# Mutating a Minibinder Against a Bacterial Nucleoside Deaminase

The target, a bacterial nucleoside deaminase: MSDKQFMENAIALSFQAMRENRGGPYGAVVVKDGQIIGRGMNEVTSLNDPTAHAEMTAIREACQALGSWQLNGCELYTSCEPCPMCLAAAYWSQLERIYYGNSREAAARFGFSSQNIYDEVAKSQEDRRLPMVPLMQPEALEAFEEWANKADRKGY

The starting binder, 65 residues long: GVKDEGTALFSIAYDLYKRDLATNDETSEMARLFYHVMKGGPEEAAEALAELRRLVDRVQRRAAQ

Backbone model:
């Protein structure tokens, strides 16, 4: 399949999501070696899961298909530029490339905006609207110290 | 209309995929056909819809056996 055909598959999922009220008009596929190995559509409102973005579902499905948390050699095709959550998931999974259809600016014209989250992440912690309070650091650190000495640990 | 019927057919296709009853290649082709139902002109959409219907029917019948 071509790059255009992968994007056509992602766009088809975006139509399905909105027409069936599964969620917003978002679709995504993960590709390895010319084959789609993960598919997703937005299901946030149908599943009551704020993380059920098209990209998240496609990445999770691809990881299950490969039996790995790493998607080396894989590319993401998504109908819209990823939000910060999905972009971070792409980094954590080690995707090699993202192709996107609609830009964030295009989506924002229709009330779909992640710009406020991008702006927040770029700020220092003290300046963010969401408070983050440190608590019980010495006790929490003990698991990291044990990890460092765990002979059978699986790194990542 | 054509788009509504295509949406209903692709809903079946996606359910078959999630239940492991459609192959990867079949799912990709059903999605491609649904894309052309949504984006094509009247003749292209009608042809894509007819082909989508035939493919979904074939996969459904196999799954029921």
């Amino acid at each position: 399949m071509s790059d255009k055909q992968f994007m056509e598959n992602a766009i088809a999922l975006s139509f399905q999501a909105m027409r069936e009220n599964r969620g917003g008009p978002y679709g995504a596929v993960v590709v390895k070696d010319g084959q789609i190995i993960g598919r997703g559509m937005n299901e946030v409102t149908s599943l009551n899961d704020p993380t059920a973005h098209a990209e998240m579902t496609a990445i999770r499905e691809a990881c299950q298909a490969l039996g790995s948390w790493q998607l080396n050699g894989c590319e993401l095709y998504t109908s819209c530029e990823p939000c910060p959550m999905c972009l971070a998931a792409a980094y954590w999974s080690q995707l090699e490339r993202i192709y996107y259809g609609n830009s964030r600016e295009a989506a924002a014209r229709f009330g779909f905006s992640s710009q406020n989250i991008y702006d927040e992440v770029a700020k220092s912690q003290e300046d963010r609207r969401l408070p983050m309070v440190p608590l019980m650091q010495p006790e929490a650190l003990e698991a990291f110290e044990e990890w460092a000495n765990k002979a059978d640990r699986k790194g990542y | 209309g054509v788009k509504d019927e295509g949406t209903a057919l692709f809903s079946i296709a996606y359910d078959l995929y999630k239940r492991d009853l459609a192959t990867n290649d079949e799912t990709s082709e059903m999605a491609r056909l649904f894309y052309h139902v949504m984006k094509g002109g009247p003749e292209e959409a009608a042809e894509a819809l007819a082909e989508l219907r035939r493919l979904v029917d074939r996969v459904q019948r196999r799954a029921a056996q």

The site centers on a target helix that displays nonpolar Ile11, Ala12, Leu13 and Phe15 among polar Glu8, Asn9, Gln16, Arg19 and Glu20. Nearby, the target presents strand residues Ile36, Arg39 and Met41, with Glu61 on another helix. The binder covers this surface with its first two helices.

All structures and outcomes here reflect a model's predictions, and none has been measured in a laboratory. Each variant is made from, and compared with, the working design, meaning the best so far.

## 1. Lys3 to Asp, Phe34 to Ile

Mutating Lys3 to Asp and Phe34 to Ile ranks far worse. The binder gives up a ring that rests against target Ala12, Phe15 and Gln16, and a lysine that grazes target Arg19. The model cannot place this variant reliably, so its new contacts are unknown.

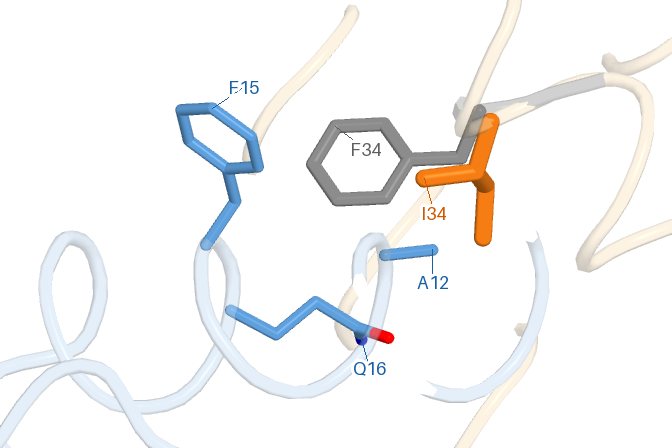
Phe34 to Ile, with the old side chain gray, the new one orange, and target Ala12, Phe15 and Gln16 blue. Each close-up shows one of several predicted models, with close polar atoms joined by dashes; some don't hold up in repeat predictions, and the text doesn't count them.

## 2. Tyr35 to Arg, His36 to Asp

Changing Tyr35 to Arg and His36 to Asp is predicted to be very damaging. Arginine keeps the tyrosine's contacts with target Glu8 and Ile11 and adds a salt bridge to that glutamate, while the aspartate finds no steady partner. Contacts lost elsewhere, including binder Phe10 with target Leu13, may outweigh the new bridge.

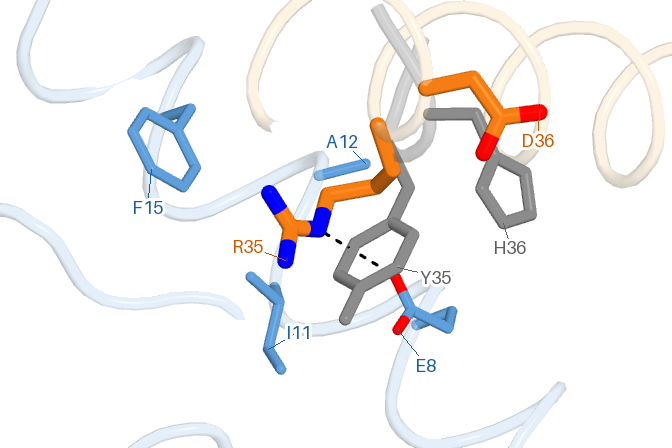
Tyr35 to Arg and His36 to Asp, near target Glu8 and Ile11.

## 3. Ala31 to Gln, Tyr35 to His

With Ala31 to Gln and Tyr35 to His, the design is much less likely to bind, by the model. No dependable pose emerges. Glutamine may crowd the spot where alanine meets target Asn9, or histidine may cover target Ile11 less well than tyrosine.

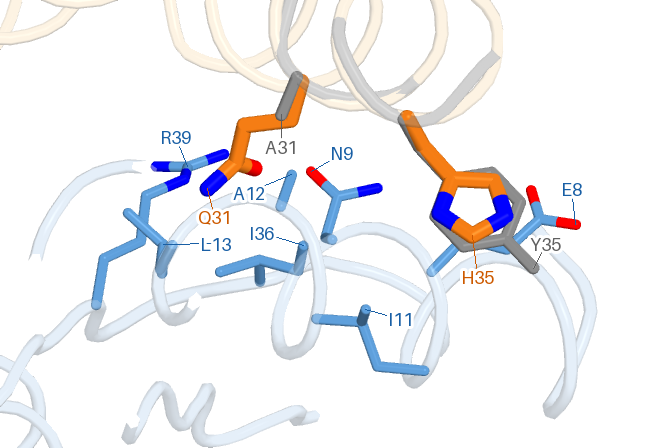
Ala31 to Gln and Tyr35 to His, overlaid on the earlier pose near target Glu8, Asn9 and Ile11.

## 4. Tyr17 to Arg, Ala31 to Trp

Combining Tyr17 to Arg with Ala31 to Trp ranks far lower. The binder's position becomes uncertain. Plausibly, the new arginine is repelled by target Arg39, which the tyrosine lay against, or tryptophan is too bulky beside target Asn9.

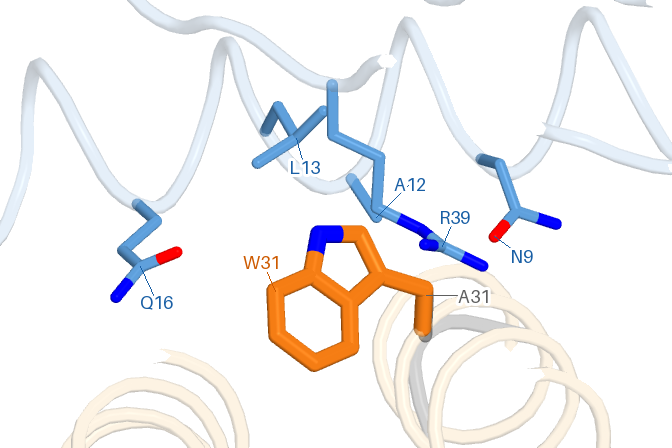
Ala31 to Trp, beside target Asn9, Ala12 and Leu13.

## 5. Ser11 to Asp

Ser11 to Asp is predicted to be tolerated, with essentially unchanged rank. This first-helix position trades a hydrogen bond to target Glu20 for one to target Gln16 and a salt bridge with target Arg22. Repulsion from nearby Glu20 may cancel the gain, and the working design keeps serine.

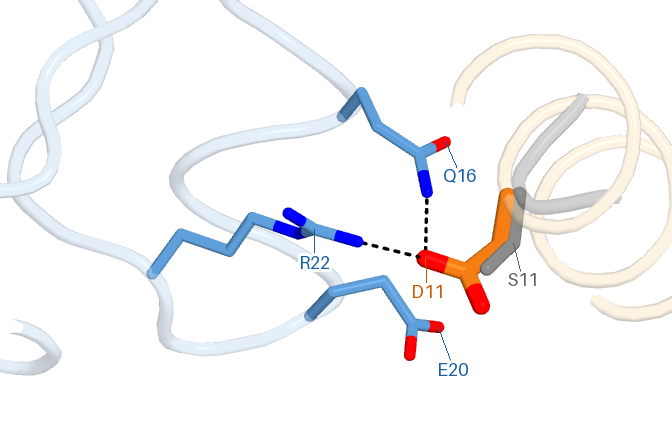
Ser11 to Asp, among target Gln16, Glu20 and Arg22.

## 6. Lys3 to Asn

The predicted effect of Lys3 to Asn is negative. Asparagine hydrogen-bonds to target Arg19, which lysine only brushed, but binder Asp4 loses its salt bridge to that arginine. A neutral hydrogen bond seems a poor exchange for the charge pair.

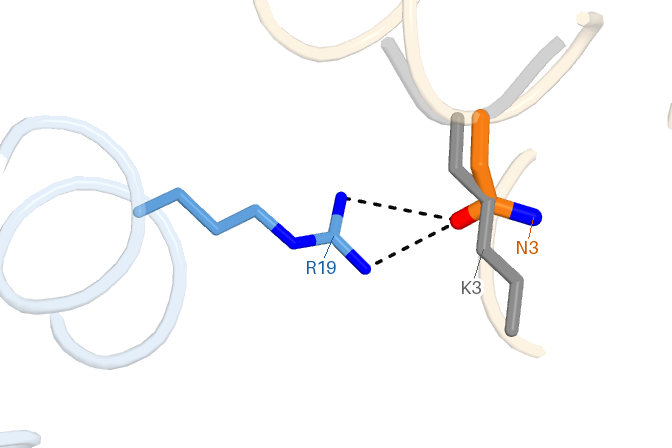
Lys3 to Asn, next to target Arg19.

## 7. Tyr17 to Asn, Tyr35 to Ile

The variant carrying Tyr17 to Asn and Tyr35 to Ile ranks lower. Isoleucine preserves contact with target Glu8 and Ile11. The short asparagine bonds to target Arg39 but no longer reaches target Glu61, and binder Asn24 and Ser28 each lose a hydrogen bond to the arginine. This disturbed network may explain the decline.

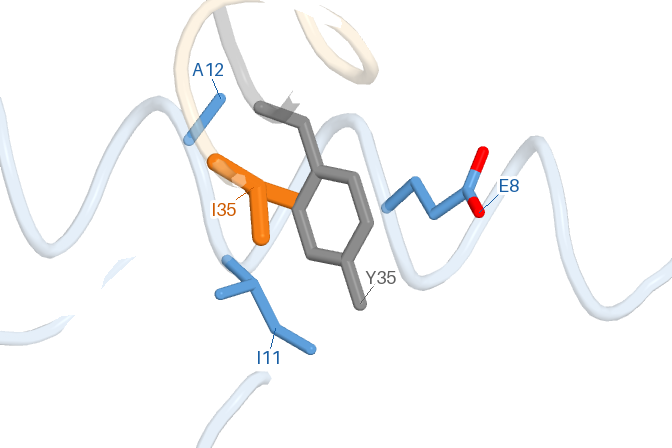
Tyr35 to Ile, with target Glu8, Ile11 and Ala12.

## 8. Met38 to Lys, Lys39 to Arg

Together, Met38 to Lys and Lys39 to Arg make binding far less likely, by the model. Both original residues lean on target Phe15, and the methionine also meets target Arg19. No reliable arrangement is found, but a new positive charge beside that arginine could be unfavorable.

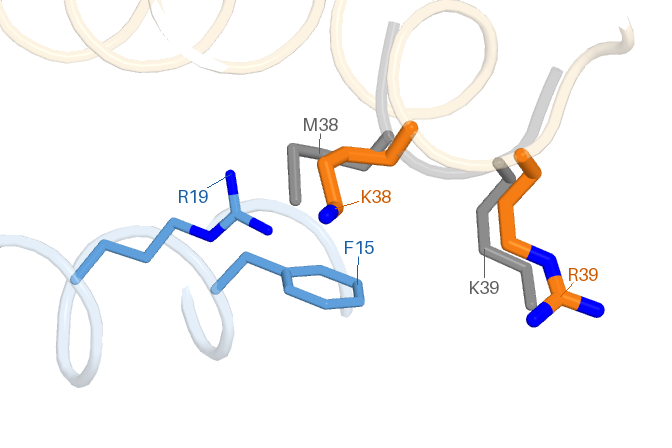
Met38 to Lys and Lys39 to Arg, near target Phe15 and Arg19.

## 9. Ser11 to Arg

Mutating Ser11 to Arg ranks about the same and is not retained. A salt bridge to target Glu20 replaces serine's hydrogen bond. Since either charge is accepted here, this position probably contributes little through charge.

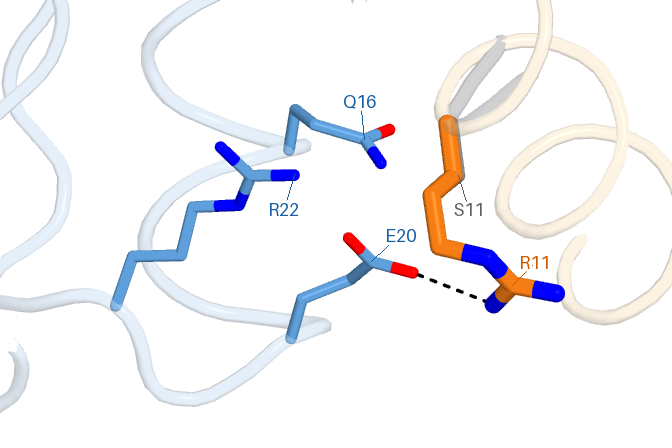
Ser11 to Arg, among target Gln16, Glu20 and Arg22.

## 10. Phe10 to Arg, Ala31 to Leu

Phe10 to Arg with Ala31 to Leu has a strongly negative predicted effect. The new leucine reaches target Ala12 and Leu13, yet binder positions 10 and 14 both lose touch with Leu13. Aromatic cover of that nonpolar side chain may matter, although crowding at position 31 could also contribute.

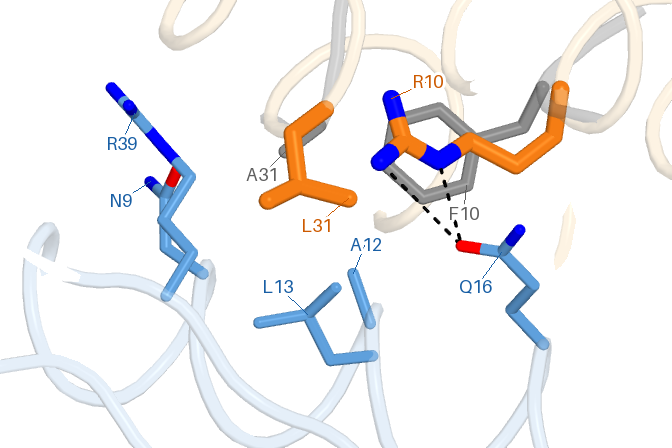
Phe10 to Arg and Ala31 to Leu, with target Asn9, Ala12, Leu13 and Gln16.

## 11. Met38 to Glu

On its own, Met38 to Glu ranks worse. Glutamate still touches target Phe15 and forms a salt bridge with target Arg19. However, binder Asp4 loses its bridge to the arginine, as in variant 6, and binder Lys39 leaves the phenylalanine. The two acids may compete for one partner.

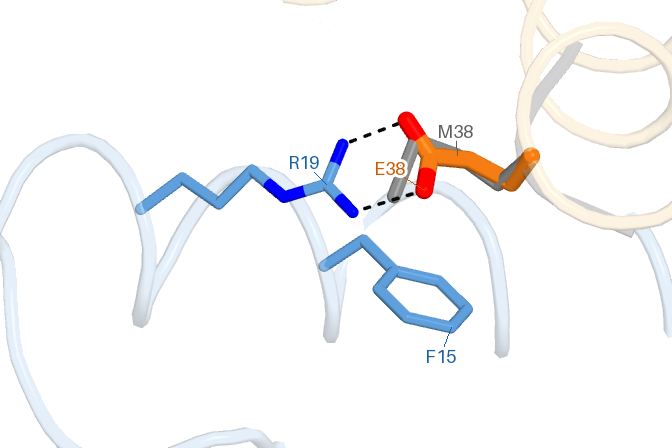
Met38 to Glu, beside target Phe15 and Arg19.

## 12. Phe34 to Val, Tyr35 to Met

Pairing Phe34 to Val with Tyr35 to Met is predicted to be severely damaging. Methionine keeps the tyrosine's partners and adds others, but valine scarcely reaches target Ala12 and misses target Phe15 and Gln16. An underfilled space at position 34 is a plausible cause.

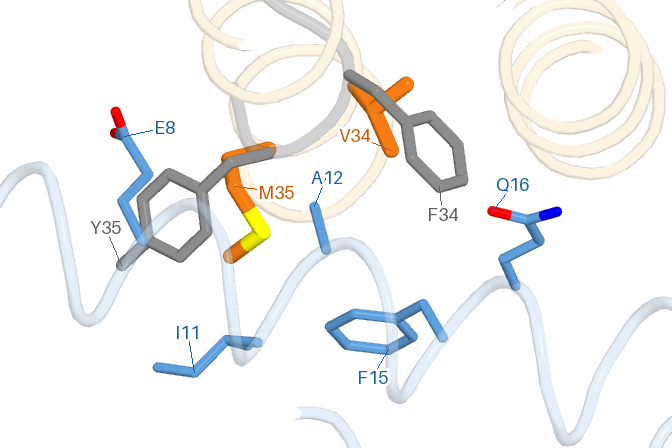
Phe34 to Val and Tyr35 to Met, along target Ile11, Ala12, Phe15 and Gln16.

## 13. Ser28 to Asp

Ser28 to Asp ranks higher and enters the working design. This second-helix position stays against target Met1, while its hydrogen bond to target Arg39 becomes a salt bridge. The charge pair apparently outweighs the loss of binder Asn24's backbone bond to that arginine and binder Ala31's contact with target Asn9.

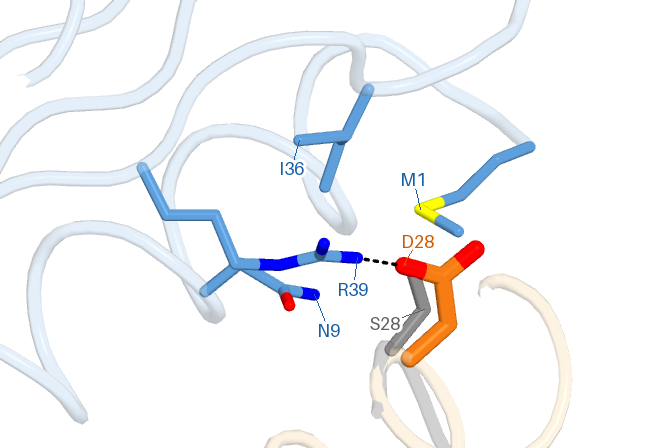
Ser28 to Asp, near target Met1 and Arg39.

## 14. Tyr14 to Leu, Tyr35 to Lys

Introducing Tyr14 to Leu and Tyr35 to Lys ranks far below the working design, which now contains Asp28. One ring is removed from target Leu13 and Met41, the other from target Glu8 and Ile11. Either loss could matter, but the model offers no trustworthy pose to inspect.

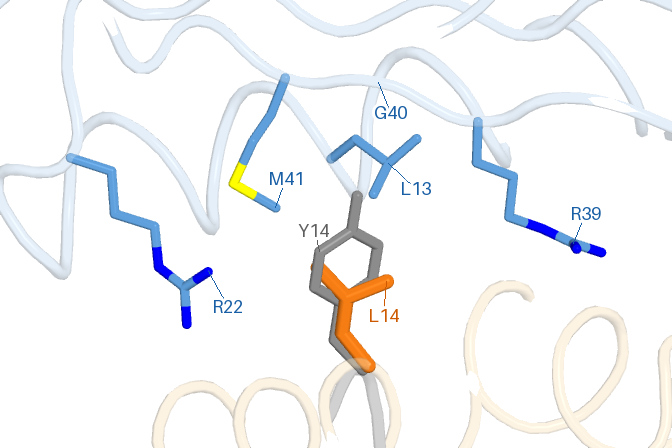
Tyr14 to Leu, overlaid on the earlier pose near target Leu13 and Met41.

## 15. Tyr17 to Thr

Tyr17 to Thr alone makes the design much less likely to bind, by the model. Tyrosine lies against target Arg39 and hydrogen-bonds to target Glu61, whereas threonine only skims the arginine. Binder Asn24 also loses its bonds to target Ile36 and Arg39, suggesting that the ring helps organize its surroundings.

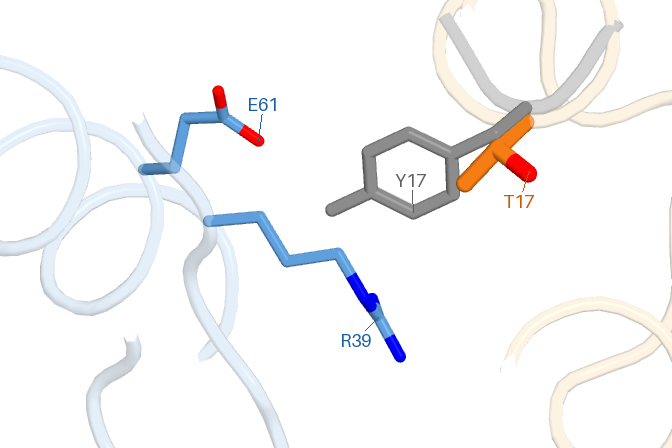
Tyr17 to Thr, with target Arg39 and Glu61.

## 16. Tyr14 to Gln, Asn24 to Thr

For Tyr14 to Gln plus Asn24 to Thr, the predicted effect is strongly negative. Glutamine loses target Met41 and hardly meets target Leu13. Threonine lacks asparagine's hydrogen bonds to target Arg39 and the backbone of target Ile36. Nonpolar and polar contacts disappear together, so their costs cannot be separated.

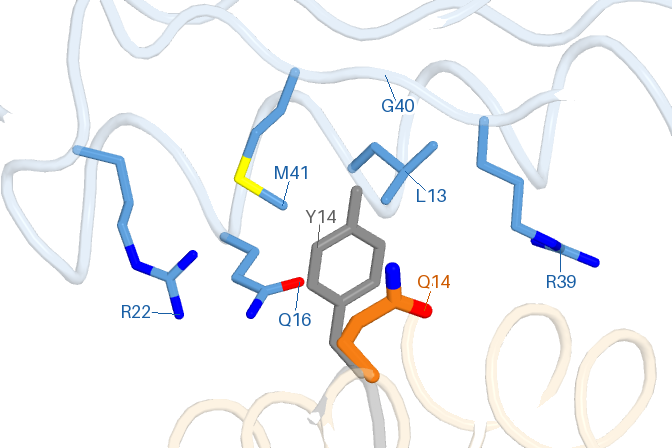
Tyr14 to Gln, near target Leu13, Gln16 and Met41.

## 17. Tyr14 to His, Tyr17 to Arg

With Tyr14 to His and Tyr17 to Arg, the variant ranks worse. Histidine touches target Gln16 in place of target Leu13 and Met41. The new arginine forms a salt bridge with target Glu61, but its closeness to positively charged target Arg39 may offset the benefit.

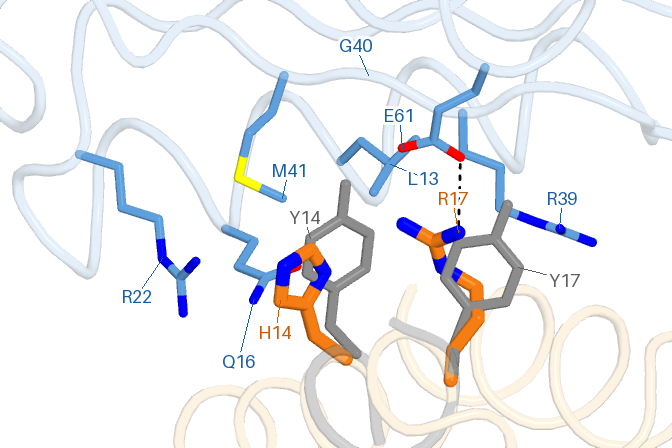
Tyr14 to His and Tyr17 to Arg, with target Leu13, Gln16, Arg39 and Glu61.

## 18. Tyr14 to Trp, Phe34 to Leu

Mutating Tyr14 to Trp and Phe34 to Leu is predicted to be advantageous, and both join the working design. The larger indole retains target Leu13 and Met41 and extends to target Arg39. Of phenylalanine's partners, leucine keeps only target Ala12, while binder Thr7 and Ser11 gain contacts with target Gln16. Tryptophan's broader coverage may drive the improvement, but neither mutation is tested alone.

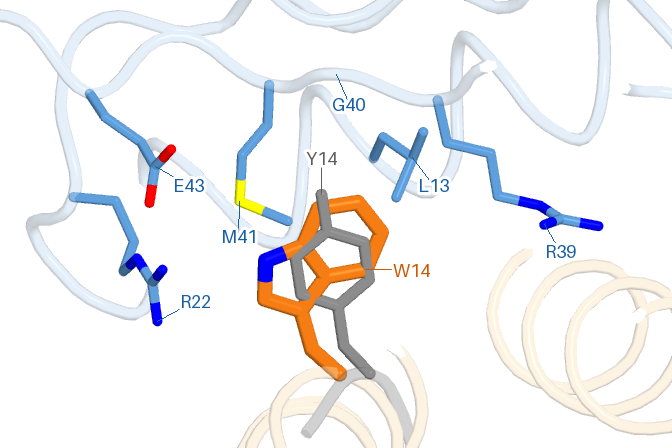
Tyr14 to Trp, beside target Leu13, Arg39 and Met41.

## 19. Asn24 to Lys, Arg32 to Lys

Changing Asn24 to Lys and Arg32 to Lys ranks far worse. Binder Arg32 has only a glancing contact with target Asn9 to lose. Position 24 is the likelier cause, since lysine forfeits the hydrogen bonds to target Ile36 and Arg39.

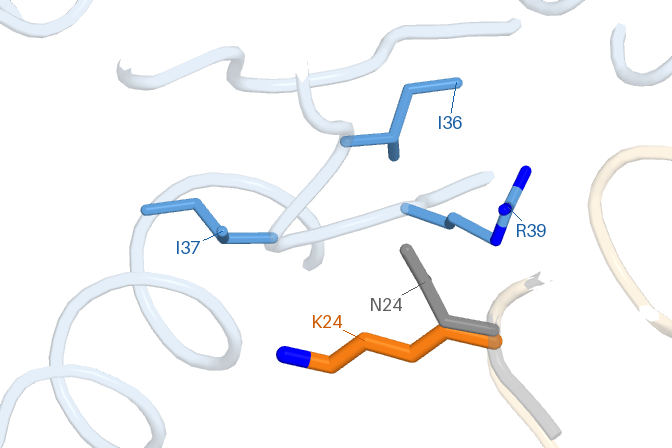
Asn24 to Lys, near target Ile36, Ile37 and Arg39.

## The resulting design

The best design carries Tyr14 to Trp, Ser28 to Asp and Phe34 to Leu. It ranks far better than the start, and its interface is predicted with confidence.

Its sequence: GVKDEGTALFSIAWDLYKRDLATNDETDEMARLLYHVMKGGPEEAAEALAELRRLVDRVQRRAAQ

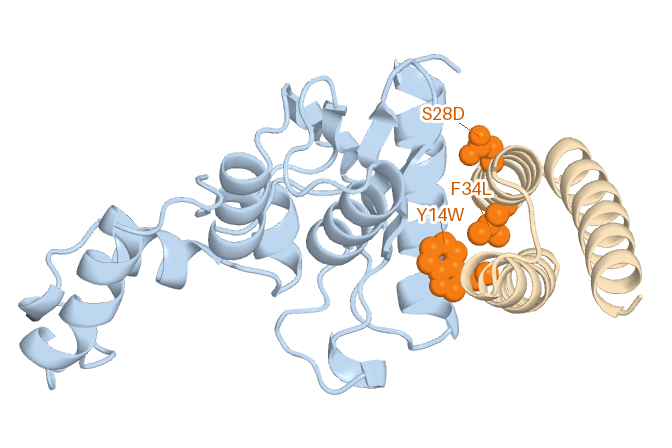
The final complex, with the target pale blue, the binder pale orange and the mutated side chains as orange spheres.

## What this target wants from a binder

Around target Arg39, the predictions favor an acid at binder position 28, a hydrogen-bonding asparagine at 24, and a tyrosine at 17 that also reaches target Glu61. Single mutations support the choices at 17 and 28 most directly.

Over the target's nonpolar surface, the favored binder has a large aromatic at 14, phenylalanine at 10, leucine or phenylalanine at 34, tyrosine at 35 and methionine at 38, with a small alanine at 31. Most of these preferences come from paired mutations and are less certain. Binder position 11 accepts either charge.

The predictions argue against shrinking the binder's rings at 14 and 17, placing positive charge beside target Arg39, or adding polar contacts at the expense of the salt bridge between binder Asp4 and target Arg19.